The target is a CheY-like chemotaxis protein from Alphaproteobacteria.

Target sequence: MTMPEPLRGLRLFVVEDEALVAMLLEQMLEDLGCEVVSLAGTVGQALDQVEKVAPRVDAAILDVNLGGERVYPVADALAAHDIPFLFATGYGPSGLDDRYPDSTVLSKPYVEATLVNALLQVRAG

Starting minibinder sequence: QRRRRVLSEEELEAIIEDFFEELDDPEIFEEEVRAFFRDKVSPDQAALFFLRYIAEKYPELSMEDLRRAFRILRRFFRRMEAARRQ

Backbone model:
């Protein structure tokens, strides 16, 4: 079988600035039975979408660095809507803000096994 | 991007095959492809590195073309990984 049953039907908002990386993540999530409700490539685009997607998503994946912009305003907006999220970061220490010390962190590059584990964690919390 | 069309899967496979034929030596690819063969990157990551190269070499491909090519590349590298484990 293709995916863990707990992830089937999970509806996600994804914020990732590199189009081809977003495309990979979308295909990986589809393979897991998830639905990507919306993609945003910038902080501004993501902020514009949060209210529209909030009633239709279960969680979000937030790339920490969006072309030099910090993703934390998007995290703040999601938190205001009670939408759980995880942070995706590149290798090495990231500039994660102390405001979200308990947030699930997913290391890039995206690998199916770690993506599954991160999604299960964000759902449980 | 102005005048784009969605290429058929057969046309995309031909582009990918032509590209592989131009590259008869794995050393032509960057260290990332060599890392795939050494088990340091996943097949999905190898497919992503290849897709970036194709997108740069064939700027006329639409995002939809690239999405479909990515499925083909991911299938290709996953098959190669399975063969290595035998």
């Amino acid at each position: 079988m293709t995916m863990p049953e707990p992830l089937r039907g999970l509806r996600l908002f994804v914020v990732e600035d590199e189009a081809l990386v977003a495309m990979l993540l979308e295909q990986m999530l589809e393979d897991l039975g998830c639905e990507v409700v919306s993609l945003a490539g910038t902080v501004g685009q993501a902020l514009d979408q949060v209210e529209k997607v909030a009633p239709r998503v279960d969680a979000a994946i937030l790339d920490v660095n969006l072309g030099g912009e910090r993703v934390y305003p998007v995290a703040d907006a999601l938190a205001a809507h009670d939408i759980p999220f995880l942070f995706a970061t590149g290798y090495g220490p990231s500039g994660l803000d102390d405001r979200y010390p308990d947030s699930t962190v997913l290391s890039k590059p995206y690998v199916e096994a770690t993506l599954v584990n991160a999604l299960l964690q964000v759902r449980a919390g | 991007q102005r005048r784009r069309r969605v290429l058929s899967e057969e046309e995309l496979e031909a582009i990918i095959e032509d590209f592989f034929e131009e590259l008869d030596d794995p050393e032509i690819f960057e260290e990332e492809v060599r890392a795939f063969f050494r088990d340091k990157v996943s097949p999905d990551q190898a497919a992503l590195f290849f897709l970036r190269y194709i997108a740069e070499k064939y700027p006329e491909l639409s995002m939809e073309d690239l999405r479909r090519a990515f499925r083909i590349l991911r299938r290709f590298f996953r098959r190669m990984e399975a063969a290595r484990r035998q």

Every structure and outcome described here is a model's prediction, and none was measured in a laboratory.

The first design carried Asp44→Leu in the binder's third helix, where the aspartate lay against the target's Leu24. The modelled interface deteriorated sharply, and the starting sequence remained the parent, the best design so far. The variant could not be placed on the target with confidence. Although leucine might seem a natural partner for another leucine, the site probably depended on the aspartate's small size or negative charge.

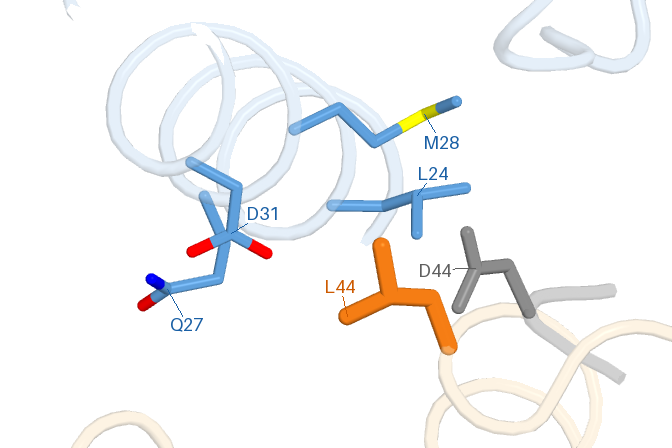
Asp44→Leu is shown with the old side chain in gray, the new one in orange, and the target's Leu24, Gln27, Met28 and Asp31 in blue. Here and below, any dashes link polar atoms that lie close in one sampled model; the text counts only contacts that most of the models share.

In the binder's fourth helix, Arg74→Ser replaced a residue that rested on the target's Gln27 and formed a salt bridge with its Asp31. By the model, this design was far less likely to bind, and no reliable binding arrangement emerged. Serine is short and neutral, so it presumably could neither reach the glutamine nor pair with the acid.

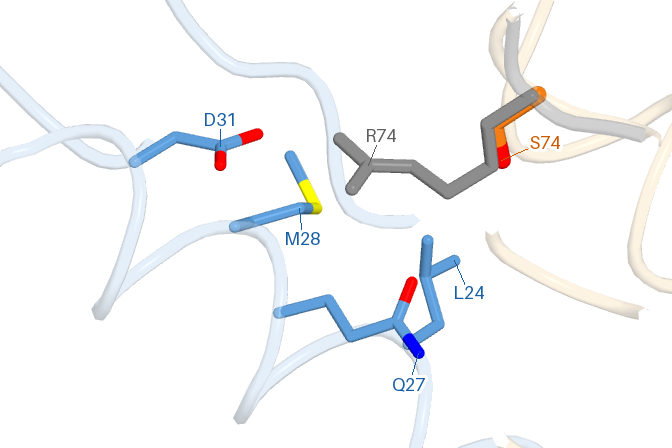
Arg74→Ser is overlaid on the parent's pose, near the target's Leu24, Gln27, Met28 and Asp31.

Phe70→Asp changed a fourth-helix residue whose ring lay across Met23, Leu24 and Gln27 of a target helix. A large deterioration of the modelled interface followed. The binder shifted, and Asp70 touched only Leu24. The binder's Asp44 moved from the target's Leu24 to Val111, its Met63 and Leu66 met Met23 and Leu20 respectively, its Leu48 left Leu20, and its Arg67 lost a salt bridge to Glu26. A carboxylate is costly to remove from water and probably made a poor cover for this largely nonpolar patch.

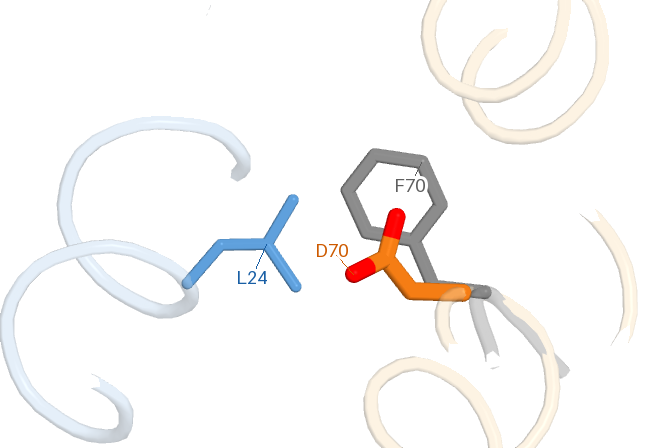
Phe70→Asp is shown beside the target's Leu24, with the parent binder overlaid on the new pose.

Arg74→Met returned to the binder arginine that contacted the target's Gln27 and Asp31. The design proved much less likely to bind in the model, which found no dependable placement for it. Methionine retains a long, flexible chain but cannot form a salt bridge, suggesting that length alone was insufficient here.

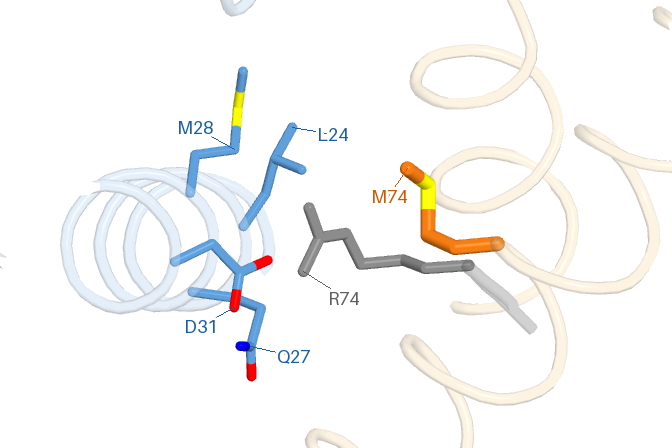
Arg74→Met is shown with the target's Leu24, Gln27, Met28 and Asp31.

The substitution Ala69→Ile lay in the binder's fourth helix, at a residue with no consistent contact with the target. The modelled interface improved, and this design became the parent. Ile69 made no lasting contact with the target either, so direct contacts did not explain the gain. The larger hydrophobic side chain may have filled space within the binder and steadied the helix that presents the neighboring interface residues.

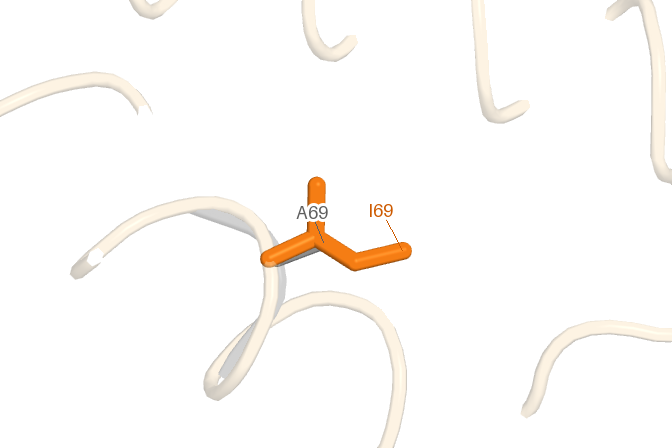
Ala69→Ile is shown with no target residue close enough to be drawn.

Gln45→Arg altered a residue in the binder's third helix that leaned on Pro109 in a target loop and hydrogen-bonded to the backbone of the adjacent Tyr110. Relative to the Ile69 parent, the modelled interface deteriorated greatly, and the binder's position became uncertain. Arginine can donate hydrogen bonds too, but its longer, charged side chain may not have reproduced the fit of the glutamine amide against the loop.

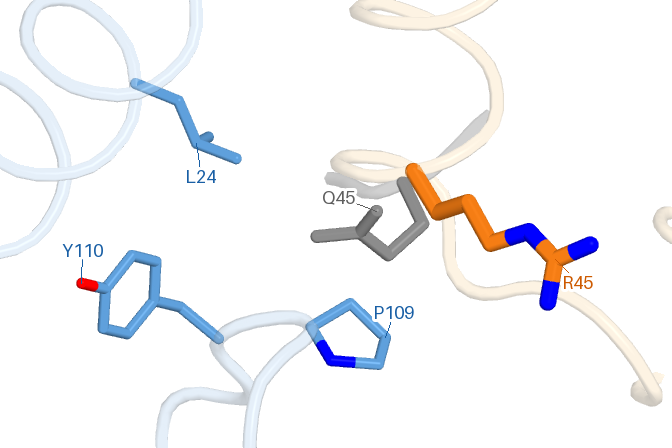
Gln45→Arg is shown with the target's Leu24, Pro109 and Tyr110.

With Leu51→Gln, the change fell on a third-helix residue that only grazed the target's Leu20 and Met23 in the parent. The model judged the variant far less likely to bind and gave it no trustworthy docked structure. Such light contact hardly accounted for so large an effect. A polar amide may have been unwelcome beside these hydrophobic residues, or it may have disturbed the packing of the binder's own helices.

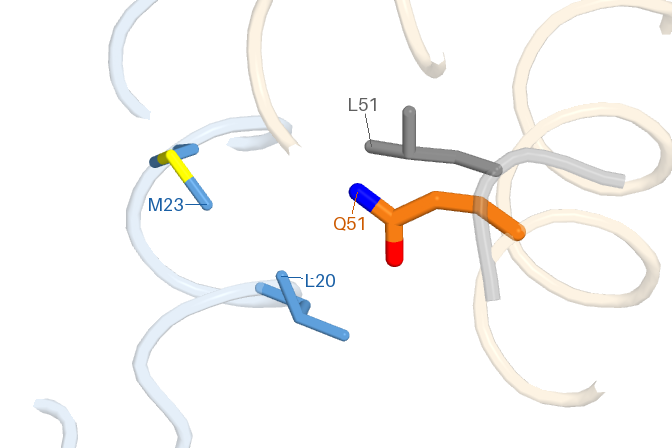
Leu51→Gln is shown with the target's Leu20 and Met23.

Phe70→Tyr added a hydroxyl to the binder ring that covered the target's Met23, Leu24 and Gln27. The modelled interface deteriorated markedly. Tyr70 still touched the same residues, and the binder's Asp44 and Leu48 gained contacts with the target's Met28 and Leu24, respectively. However, the target's Gln27 lost its backbone hydrogen bond with the binder's Arg67, along with its hydrogen bond and packing with Arg74. The longer, more polar side chain probably unsettled the arrangement around this glutamine, at a cost that the added contacts did not repay.

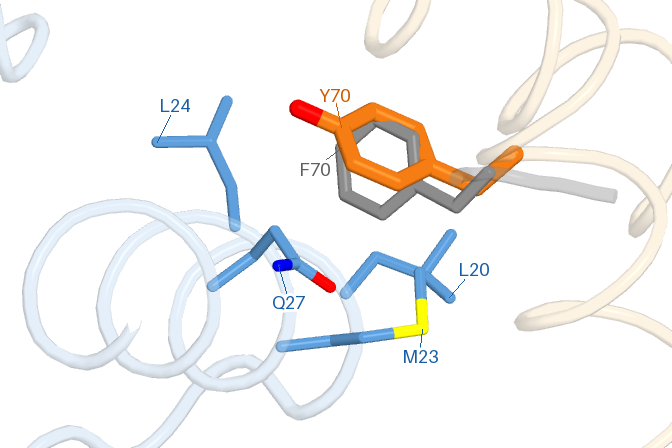
Phe70→Tyr is shown with the target's Leu20, Met23, Leu24 and Gln27.

Arg71→Asp reversed the charge of a fourth-helix residue that lay against the target's Gln27 and formed salt bridges with its Glu30 and Asp31. This made the design far less likely to bind, by the model. Asp71 merely brushed Gln27, and the binder's Arg74 also lost its hydrogen bond and packing there, although its Leu51 settled onto the target's Met23. The likely cause was a short, negative side chain facing an acidic stretch of helix, where repulsion replaced attraction.

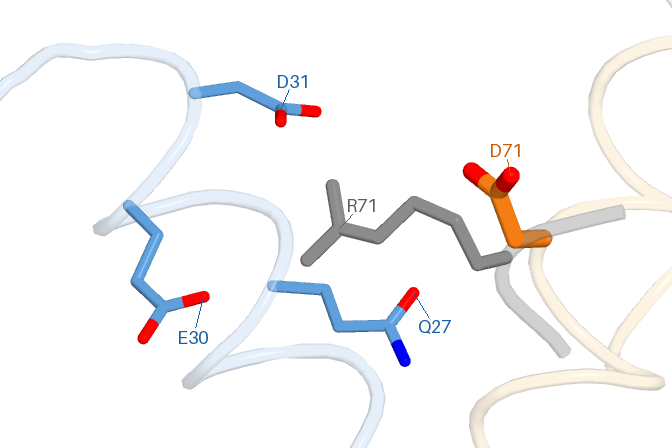
Arg71→Asp is shown with the target's Gln27, Glu30 and Asp31.

In the Phe70→Trp design, an indole replaced the binder's phenyl ring over the target's Met23, Leu24 and Gln27. The modelled interface deteriorated severely, leaving no well-defined complex. Tryptophan is amply hydrophobic, so its bulk was the more plausible problem. Together with the tyrosine result, this suggested that the site had little room for anything larger than phenylalanine.

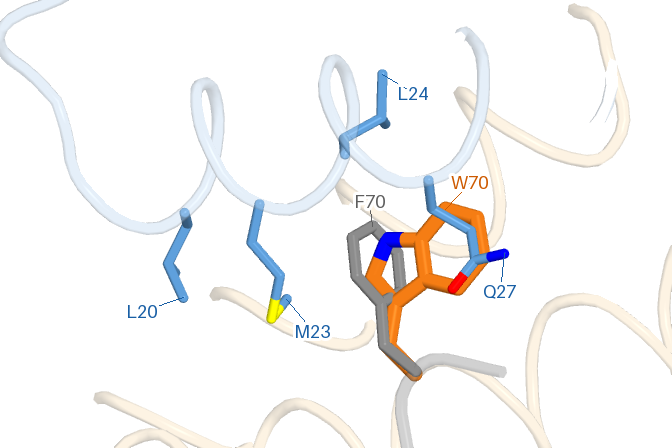
Phe70→Trp is shown with the target's Leu20, Met23, Leu24 and Gln27.

Leu48→Ala shortened a side chain in the binder's third helix that sat against the target's Leu20. The predicted likelihood of binding fell steeply, and the model could not seat the binder convincingly. Alanine suits a helix well, but its methyl group probably left a gap where the leucine had shielded the target's hydrophobic surface from water.

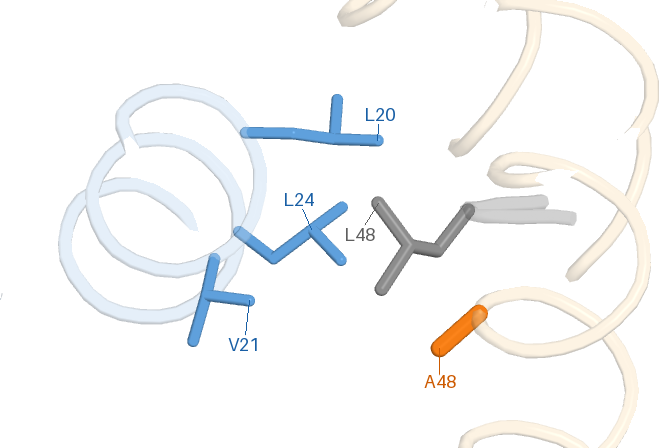
Leu48→Ala is shown with the target's Leu20, Val21 and Leu24.

Arg74→Tyr exchanged the binder arginine that, in this parent, lay along the target's Gln27, hydrogen-bonded to it and paired with Asp31. The design was much less likely to bind, by the model, and its placement was unreliable. Tyrosine offers both a packing surface and a hydrogen-bonding group, but a rigid, neutral ring was apparently a poor replacement for a flexible chain with a charged tip.

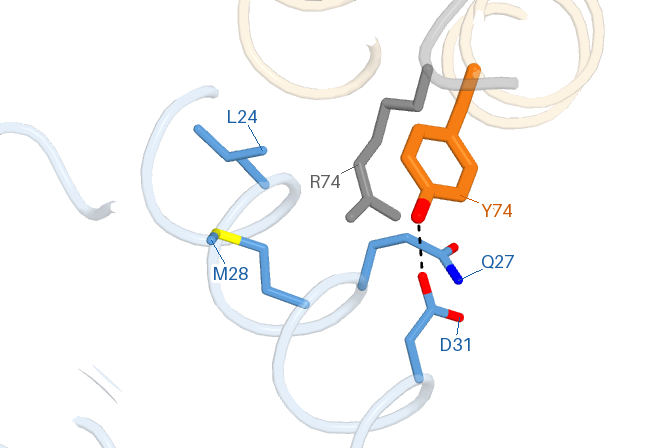
Arg74→Tyr is shown with the target's Leu24, Gln27, Met28 and Asp31.

Gln45→Val revisited the binder glutamine that touched the target's Pro109 and hydrogen-bonded to the backbone of Tyr110. The modelled interface deteriorated by a wide margin. Val45 kept the contact with Pro109, but its hydrocarbon side chain could not supply the hydrogen bond. That loss was the likeliest cause, though valine's weaker preference for helices may have contributed. Alongside the arginine result, it pointed to a need for a polar group at the right distance from the loop.

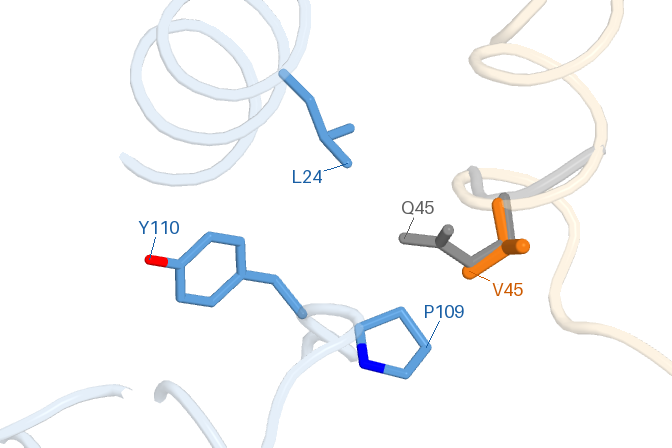
Gln45→Val is shown with the target's Leu24, Pro109 and Tyr110.

Asp44→Lys put a positive charge in place of the binder aspartate next to the target's Leu24. In the model, binding became far less likely, and no clear docking position was found. The contact with Leu24 did not by itself explain this sensitivity. Both lysine and leucine are larger than aspartate and lack its negative charge, so either crowding or an electrostatic role, perhaps within the binder, could have been responsible.

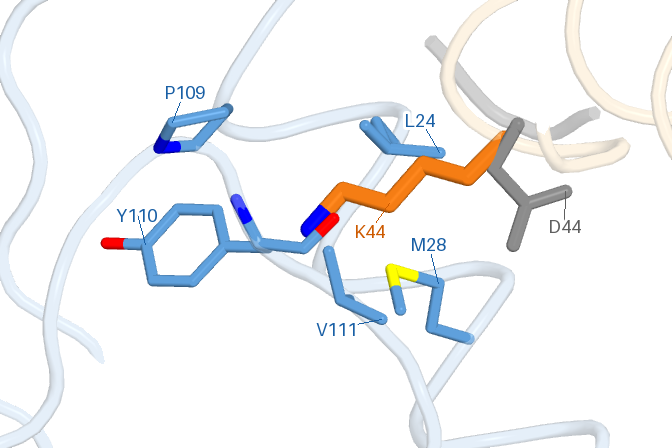
Asp44→Lys is overlaid on the parent's pose, near the target's Leu24, Met28, Pro109, Tyr110 and Val111.

Arg74→Lys kept the positive charge of the binder residue that engaged the target's Gln27 and Asp31. The modelled interface deteriorated heavily, with no credible bound structure. Charge alone therefore seemed no more sufficient than length had been. Arginine's flat guanidinium group reaches farther than lysine's amine and spreads its hydrogen-bond donors more widely, which probably let it serve both target residues in a way that serine, methionine, tyrosine and lysine could not.

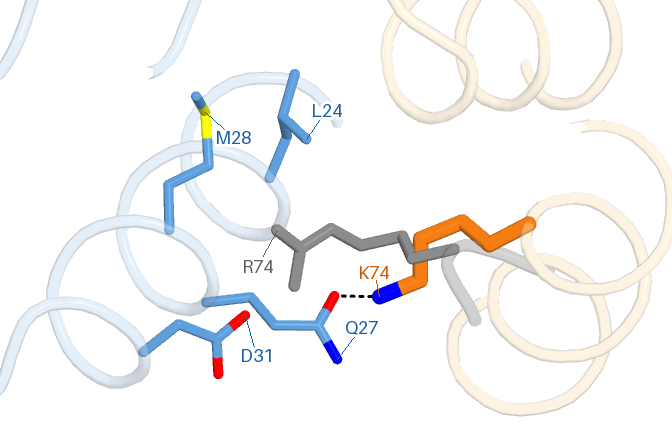
Arg74→Lys is shown with the target's Leu24, Gln27, Met28 and Asp31.

Arg67→Glu changed a fourth-helix residue that rested on the target's Met23, formed a salt bridge with Glu26 and made a backbone hydrogen bond with Gln27. The model rated this design far less likely to bind and could not settle on a position for it. Glutamate would have brought like charges together at Glu26, and its shorter chain may also have covered Met23 less well.

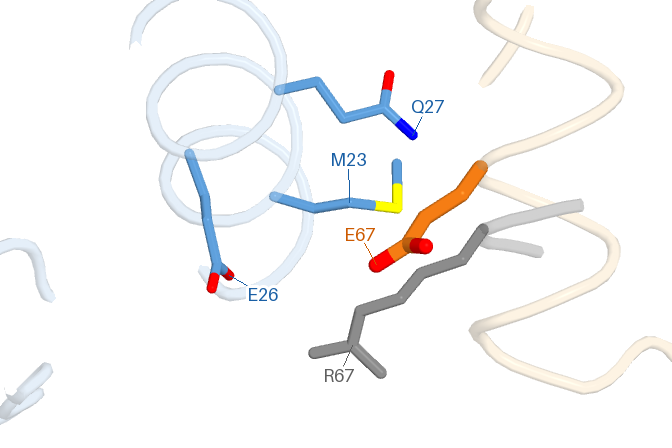
Arg67→Glu is shown with the target's Met23, Glu26 and Gln27.

Phe70→Leu placed a branched aliphatic side chain where the binder's ring met the target's Met23, Leu24 and Gln27. The modelled interface improved, and the substitution was kept alongside Ile69. Leu70 touched the same target residues, while the binder's Asp44 and Arg74 gained contacts with Met28 and its Leu48 with Leu24. Leucine probably preserved the hydrophobic cover that aspartate lacked, while its smaller size let the surrounding residues fit more closely. Tyrosine had produced some of the same gains, but leucine did so without breaking the hydrogen bonds to Gln27.

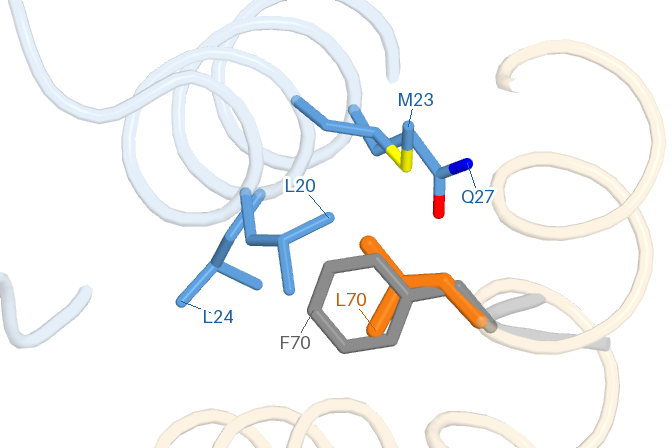
Phe70→Leu is shown with the target's Leu20, Met23, Leu24 and Gln27.

The best design overall combined Ala69→Ile and Phe70→Leu. Its interface was predicted with confidence, and by the model it was far more likely to bind than the starting design.

Final sequence: QRRRRVLSEEELEAIIEDFFEELDDPEIFEEEVRAFFRDKVSPDQAALFFLRYIAEKYPELSMEDLRRILRILRRFFRRMEAARRQ

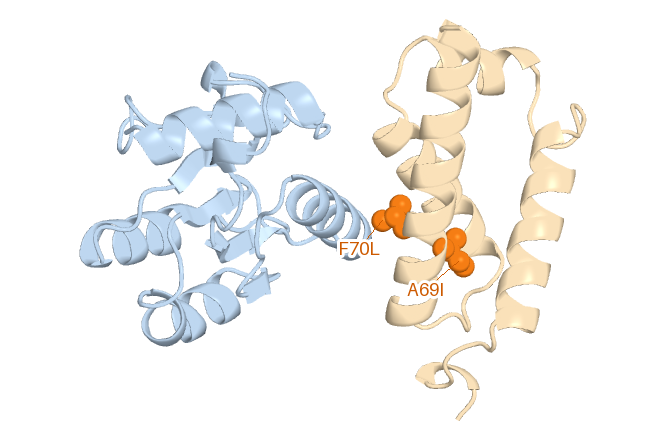
The whole final complex is shown with the target in pale blue, the binder in pale orange and the substituted side chains, Ile69 and Leu70, as orange spheres.

Against this target, the predictions favored a close hydrophobic fit over Leu20, Met23 and Leu24, supplied by binder leucines at positions 48, 51 and 70. Position 70 did best with a nonpolar side chain of moderate size, and poorly with an acid or an enlarged ring. Shortening Leu48 or making Leu51 polar was also disfavored. Isoleucine was preferred to alanine at position 69, possibly as internal support.

Along the target's polar stretch of Glu26, Gln27, Glu30 and Asp31, the predictions favored arginines and penalized acids at binder positions 67 and 71. Arg67 paired with Glu26, while Arg71 retained only its packing on Gln27 in the best design. Arg74 linked Gln27 and Asp31, and even lysine did not replace it. The binder's Arg52 and Arg78 also paired with the target's Glu18 and Asp31, and its Met63 and Leu66 touched Ala19 and Met23, but these positions were never varied.

At the start of the binder's third helix, the predictions favored Asp44 beside the target's Leu24 and Met28, and Gln45 for its contact with Pro109 and its hydrogen bond to the Tyr110 backbone. Hydrophobic or positively charged replacements were disfavored at both positions, where the model preferred a small acid followed by a neutral amide.